Designing a minibinder for an Agaricales ADP-ribose 1''-phosphate phosphatase

The starting design is a 71-residue minibinder that rests two helices against its target, ADP-ribose 1''-phosphate phosphatase from Agaricales (the sequence shown may be one domain of the protein). All structures and binding outcomes here come from computation, and none has been measured.

Target sequence: MPSITHINGDLFSAPPNTILVHACNALGSWGAGIAAVFKERFPSQFEAYHAHCKAHDSVSLVGTCLLLPDDGGVHDIACLFTSKAYGKRVDSPEQILEATRMAVQDLVKQNTANKELHACRFNSGKFGVAWEETEAVLKDFEIDWVIYQPEEPDNTRRSRGTDNPRVRRLGSE

Starting binder sequence: SAMDGLEFLLEKFRAAVGDDAVSDERVEMLKGLHREFLRRKVAAGEFDPEFAARQEAELDRLEREFRERRQ

The two are predicted to dock like this:
């Protein structure tokens, strides 16, 4: 009876002794969006992630999970490698979904302490995969997830700047 | 497309069976993932069962071919 709990809130306010999960590219960059917050909050784990990407090619990384423990016991970081890159030749949605399934299986094997899994709505930004499709993958596992949605974006009146929500996923159907 | 997912899994499988450092346990895990993928696509009507059966047979053939080449 696994469940997916949805919270309107800040992923980084998750309880101590939990795993924070996000989708990563294989290029070793946490440069934008929630990934930039991960880099700011977890610089040591970022360095480990970056070194890992430098040591492996992107084909071998995609479909794996890099679990980065926090020696302080607050938040471990799970990097799901769900696409080789972004922008130019981003992997197809079906490839991203199969990579997600494989990477989540890898995470479950590594989570021997059975820590709670707390995540953003990964894959749904720059990778362009509708969240509902990623969620369907997660529902096939016998584990619980806590999924965080940012606070209401209509209160973000400073405009979204260069990240205009003209992306089809948000605007048309 | 469902073929894109199959291509991803085949890429991972070929890389694994072609690498001496990869364990038999990992190869069996990848075969399990392939079988589950094929079952899902057949259930969704995206692959017919005969095509799926040929893909499973192809995995077994590839594994034997790589193992024999290493011997």
């Amino acid at each position: 009876m696994p469940s997916i709990t949805h919270i309107n809130g800040d992923l980084f306010s998750a309880p101590p002794n939990t795993i924070l999960v996000h989708a990563c590219n294989a290029l070793g960059s946490w440069g934008a969006g929630i990934a930039a917050v991960f880099k700011e909050r977890f610089p040591s784990q970022f360095e480990a992630y970056h070194a890992h990407c430098k040591a492996h090619d992107s084909v071998s990384l995609v479909g794996t999970c890099l679990l980065l423990p926090d020696d302080g016991g607050v938040h471990d970081i799970a990097c799901l490698f769900t696409s080789k890159a972004y922008g130019k030749r981003v992997d197809s949605p079906e490839q991203i979904l199969e990579a997600t399934r494989m990477a989540v299986q890898d995470l479950v094997k590594q989570n021997t302490a059975n820590k709670e899994l707390h995540a953003c709505r990964f894959n749904s930004g720059k990778f362009g995969v509708a969240w509902e499709e990623t969620e369907a993958v997660l529902k096939d596992f016998e584990i619980d997830w806590v999924i965080y949605q940012p606070e209401e974006p209509d209160n973000t009146r400073r405009s979204r700047g260069t990240d205009n929500p003209r992306v089809r996923r948000l605007g048309s159907e | 497309s469902a073929m894109d997912g199959l291509e991803f899994l085949l890429e991972k499988f070929r890389a694994a069976v072609g690498d001496d450092a990869v364990s038999d346990e990992r190869v069996e895990m990848l075969k399990g993932l392939h079988r589950e993928f094929l079952r899902r696509k057949v259930a969704a009507g995206e692959f017919d069962p005969e095509f799926a059966a040929r893909q499973e047979a192809e995995l077994d053939r590839l594994e034997r071919e790589f193992r024999e080449r290493r011997q």

On the binder's first helix, D4 hydrogen bonds to target S92 and lies against Q95, while F8 nestles among target V62, E98, A99 and M102. Binder E11 touches target V59, and binder K12 hydrogen bonds to the backbone of V59, S60 and V62 and leans on M102. On the binder's second helix, L30 and L33 meet target M102, F37 covers target E98, and R40 and K41 form salt bridges with target E98 and E94, respectively.

Each step changes the binder and compares the result with the parent, meaning the best design so far.

Step 1. Q: Is predicted binding tighter or looser after A21G/D48S? A: Neither, really. Both positions lie in binder loops, and neither keeps up a contact with the target before or after the change. A more flexible backbone at 21 and a lost negative charge at 48 seem to matter little away from the interface. The starting design remains the parent.

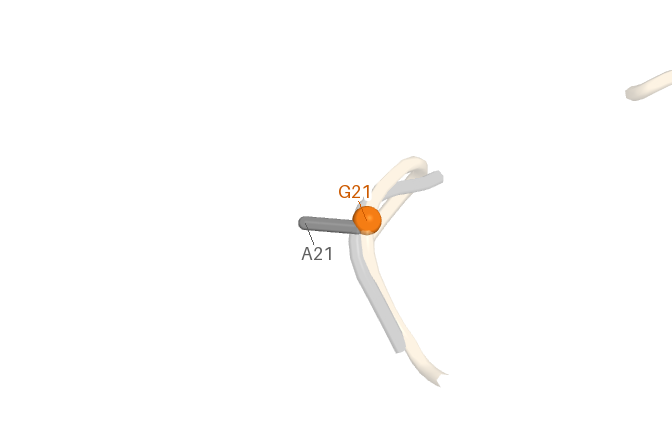
A21G is shown with no target residue near enough to draw; in the close-ups, the old side chain is gray, the new one orange and target residues blue. These views use one predicted model apiece and draw its polar contacts as dashes; the text counts only contacts that most of the models share.

Step 2. Q: Does R40H weaken predicted binding? A: Yes, greatly. In the parent, R40 reaches from the second helix to pair with target E98, and it also lies against target R101 despite their shared positive charge. With histidine there, the binder has no reliably modelled position on the target. Histidine is shorter and mostly uncharged at neutral pH, so it probably cannot sustain the salt bridge. R40 stays.

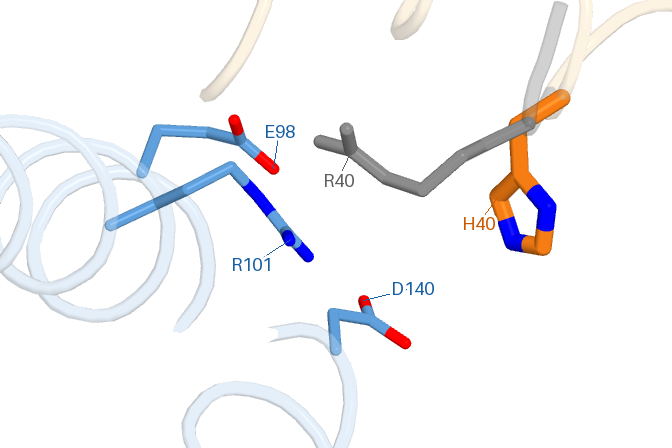
R40H is shown with target E98, R101 and D140.

Step 3. Q: Would K12R help or hurt the modelled interaction with the target? A: Hurt. The amino group of K12, on the first helix, hydrogen bonds to the backbone of target V59, S60 and V62. Arginine keeps only the bond to V59, though it rests against V59 and M102, and binder E11 loses its own touch on V59. The charge is the same, so shape is the likely issue: lysine's compact tip seems to fit this cluster of backbone oxygens better than arginine's broad, flat one. The parent keeps K12.

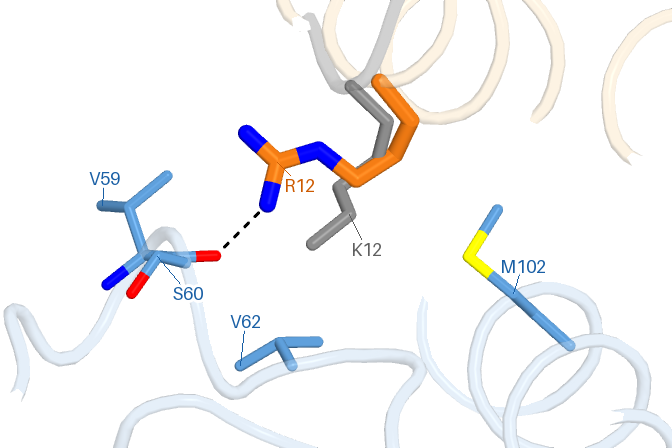
K12R is shown with target V59, S60, V62 and M102.

Step 4. Q: Is the L30W/R40Y variant predicted to bind the target worse? A: Yes, far worse. Both changes fall on the second helix, where L30 lies against target M102 and R40 pairs with target E98. The variant has no dependable placement, so its contacts are unknown. Tryptophan may be too bulky at 30, but tyrosine also removes the charge at 40, which step 2 suggests could be damaging enough alone. Neither change is kept.

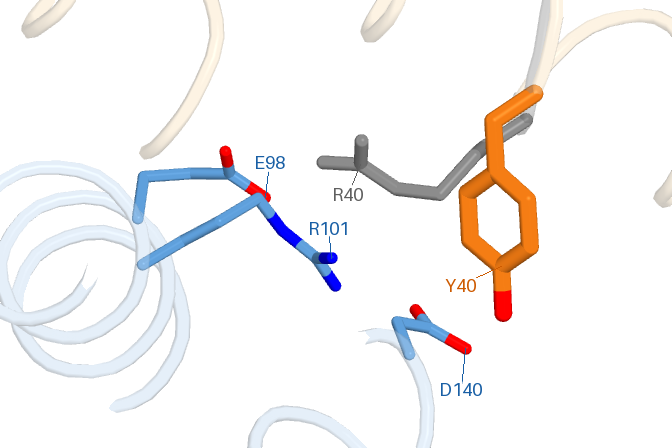
R40Y is shown with target E98, R101 and D140, with the variant laid onto the parent's pose.

Step 5. Q: Is modelled binding tighter or looser after L33F? A: Tighter. From the second helix, L33 touches only target M102, whereas phenylalanine spreads across R101, M102 and Q105. A broad ring plausibly suits this patch, since methionine and the carbon stems of arginine and glutamine all offer it surface to lie on. The first helix gains as well: binder F8 now reaches target Q95, and binder E11 forms a salt bridge with target K84. The L33F design becomes the parent.

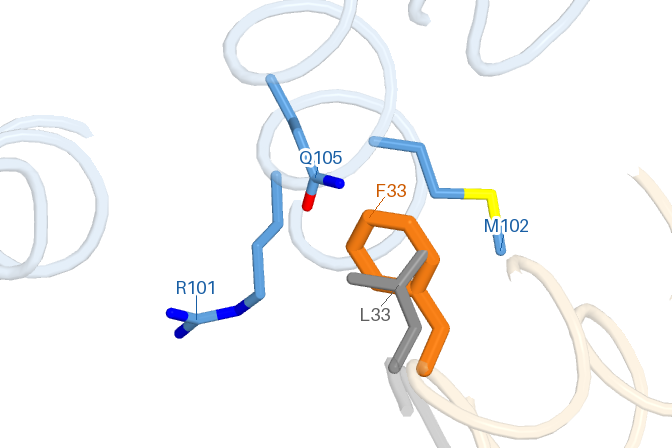
L33F is shown with target R101, M102 and Q105.

Step 6. Q: Does G5R/L30Q weaken the computed binding? A: Yes, by a wide margin. G5, on the first helix, only grazes target E94 and E98, while L30 gives target M102 a nonpolar neighbor. No convincing bound arrangement emerges for the variant. Arginine might look attractive beside glutamates, but it may lack room where glycine sits, and a polar glutamine may be a poor partner for methionine. Either could be responsible, and the parent stands.

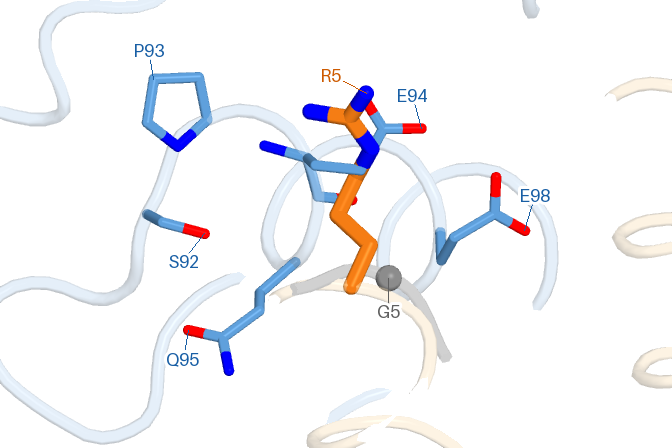
G5R is shown with target S92, P93, E94, Q95 and E98, with the variant laid onto the parent's pose.

Step 7. Q: Would D4E be expected to help or hurt the interaction? A: Neither, really. Near the start of the first helix, glutamate does what aspartate does, hydrogen bonding to target S92 and lying against S92 and Q95. The site appears to accept a carboxylate on either length of side chain. With no clear gain, D4 stays.

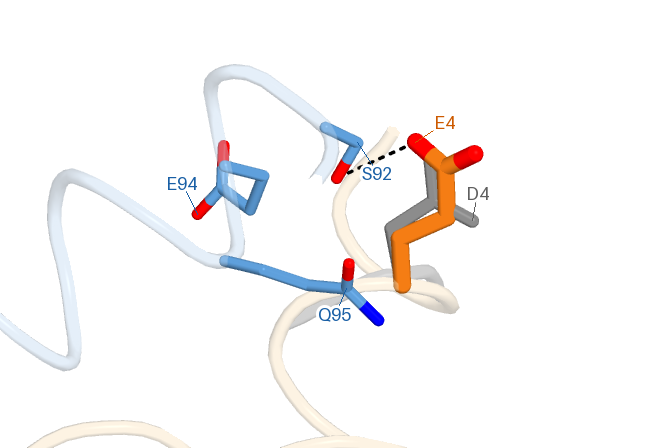
D4E is shown with target S92, E94 and Q95.

Step 8. Q: Is the D4N/R26L variant going to bind worse in the prediction? A: Yes, much worse. Asparagine at 4 still touches target S92 but loses the hydrogen bond to it and the contact with Q95. On the second helix, R26 merely brushes target S60 and T64, and leucine makes no lasting contact. A neutral amide accepts hydrogen bonds less strongly than a carboxylate, which makes D4N a reasonable suspect, but a contribution from R26L cannot be excluded. Both are dropped.

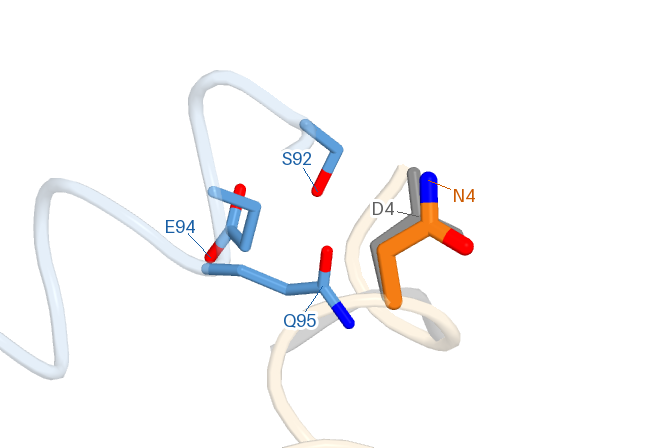
D4N is shown with target S92, E94 and Q95.

Step 9. Q: Is computed binding tighter or looser after S1H/F8R? A: Far looser. S1, at the binder's tip, hardly meets target E94, but F8 sits amid target V62, Q95, E98, A99 and M102. The variant cannot be placed on the target with confidence. Putting a charge where a ring fills a largely nonpolar hollow is the likelier cause, although S1H comes with it. The parent is unchanged.

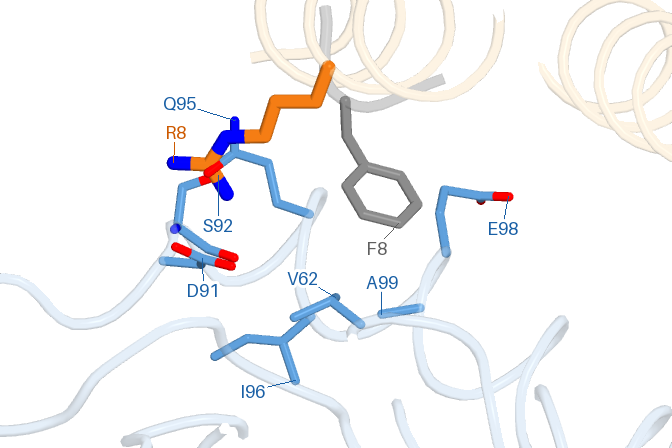
F8R is shown with target V62, D91, S92, Q95, I96, E98 and A99, with the variant laid onto the parent's pose.

Step 10. Q: Does D4N/R40L weaken modelled binding? A: Yes, severely. The pair removes both the carboxylate that bonds to target S92 and the positive charge that meets target E98, and no trustworthy complex results. Leucine, like histidine and tyrosine before it, is presumably unable to replace arginine's salt bridge. D4N also appears in step 8, so the blame cannot be divided. Neither change goes forward.

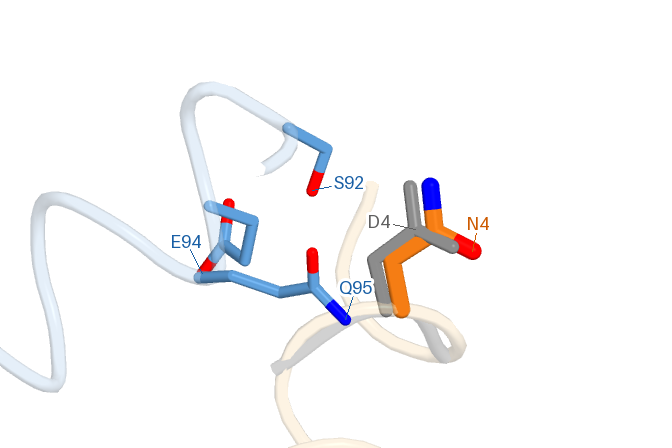
D4N is shown with target S92, E94 and Q95, with the variant laid onto the parent's pose.

Step 11. Q: Would M29E/G32E help or hurt the predicted interaction? A: Help. On the second helix, M29 only skims target Q105 and K109, whereas glutamate forms a salt bridge with K109. Position 32 has no regular contact with the target as either residue, though replacing glycine can steady a helix. The new charge pair is the visible explanation, but neither change is tested alone. Both join F33 in the new parent.

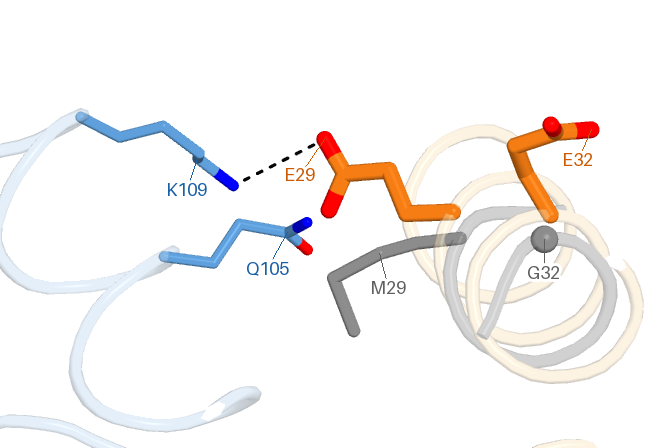
M29E and G32E are shown with target Q105 and K109.

Step 12. Q: Is the F8R/F33L variant expected to bind the target worse? A: Yes, far worse. It takes away the ring in the hollow by target V62 and A99 and the ring lying across target R101, M102 and Q105, and its position on the target becomes uncertain. The starting design sits on the target with L33, so F8R, shared with step 9, is probably the larger problem. Both phenylalanines stay.

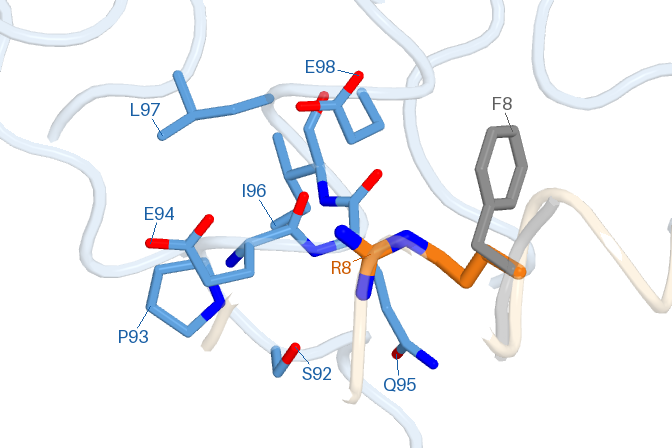
F8R is shown with target S92, P93, E94, Q95, I96, L97 and E98, with the variant laid onto the parent's pose.

Step 13. Q: Is predicted binding tighter or looser after L9Y? A: About the same. L9, on the first helix, scarcely reaches target M102. Tyrosine lies against E98 and M102 and hydrogen bonds to E98, while binder K12 picks up a contact with M102. These additions do not explain the flat result; perhaps the cost of stripping water from the polar groups offsets them. The parent keeps L9.

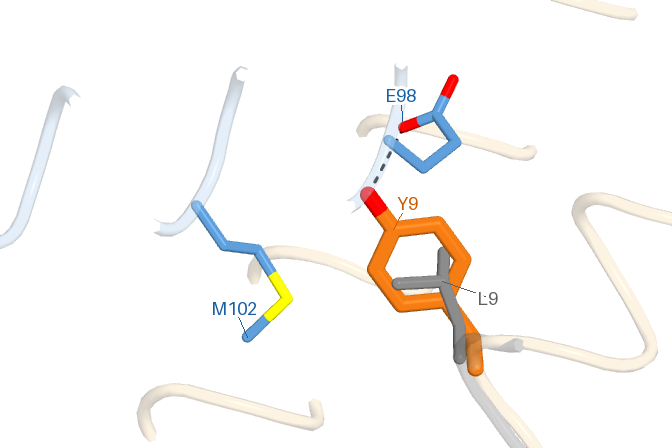
L9Y is shown with target E98 and M102.

Step 14. Q: Does R26K weaken the computed binding? A: No, it looks unaffected. In this parent, R26 on the second helix sits near the like charge of target K109, and lysine does the same. Any repulsion presumably survives the swap, and no new contact appears. R26 is retained.

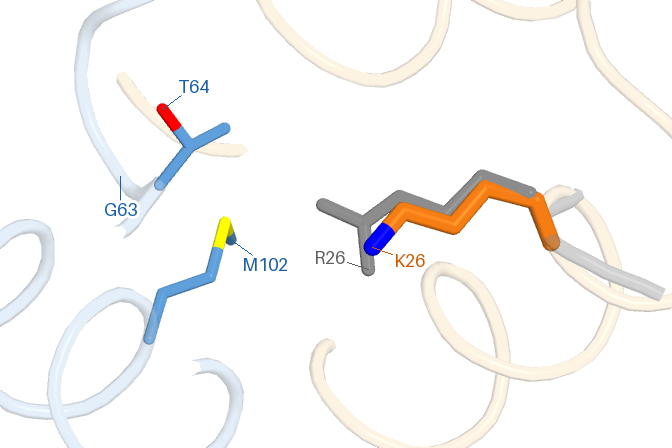
R26K is shown with target G63, T64 and M102.

Step 15. Q: Would L9Y/F37Y help or hurt the modelled interaction? A: Neither, really. Y9 repeats its contacts with target E98 and M102, and binder K12 again meets M102. On the second helix, Y37 covers target E98 as phenylalanine does and adds a hydrogen bond to target E94. Both glutamates already have salt-bridge partners, so extra hydroxyls may have little to offer. The parent stays as it is.

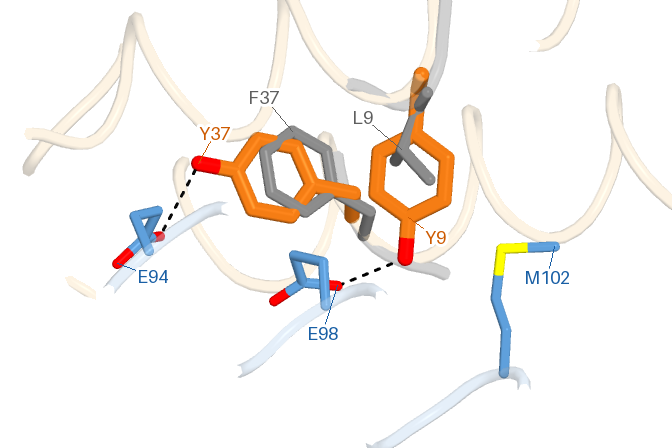
F37Y and L9Y are shown with target E94, E98 and M102.

The best design overall is the one from step 11, carrying M29E/G32E/L33F. It is predicted to bind far better than the starting design, and its interface is modelled with confidence.

Final binder sequence: SAMDGLEFLLEKFRAAVGDDAVSDERVEELKEFHREFLRRKVAAGEFDPEFAARQEAELDRLEREFRERRQ

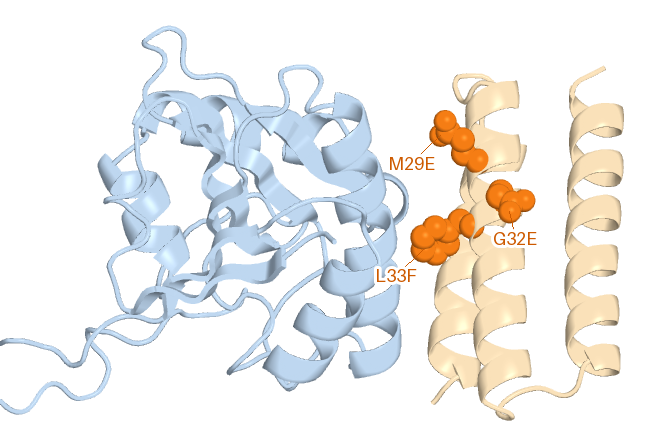
The whole final complex is shown with the target in pale blue, the binder in pale orange and the side chains that differ from the start as orange spheres.

For this target, the predictions favor a nonpolar center edged with well-matched polar groups. In the center, they favor phenylalanine at binder 8, among target V62, A99 and M102, and at 33, across target R101, M102 and Q105. Leucine at 30 and an aromatic ring at 37 complete that surface, though L30 is only ever changed alongside another residue. At the edges, they favor arginine at 40 for target E98, lysine at 12 for the backbone of target V59, S60 and V62, and an acidic residue at 4 for target S92. Glutamate at 29, facing target K109, is favored together with glutamate at 32. The salt bridges from binder E11 to target K84 and from binder K41 to target E94 are present but never directly tested.

The predictions argue against replacing R40 or putting arginine at 12 and, on the evidence of paired changes only, against arginine at 8 or asparagine at 4. Changes at loop positions 21 and 48, or extra tyrosine hydrogen bonds from 9 and 37, bring no clear predicted gain.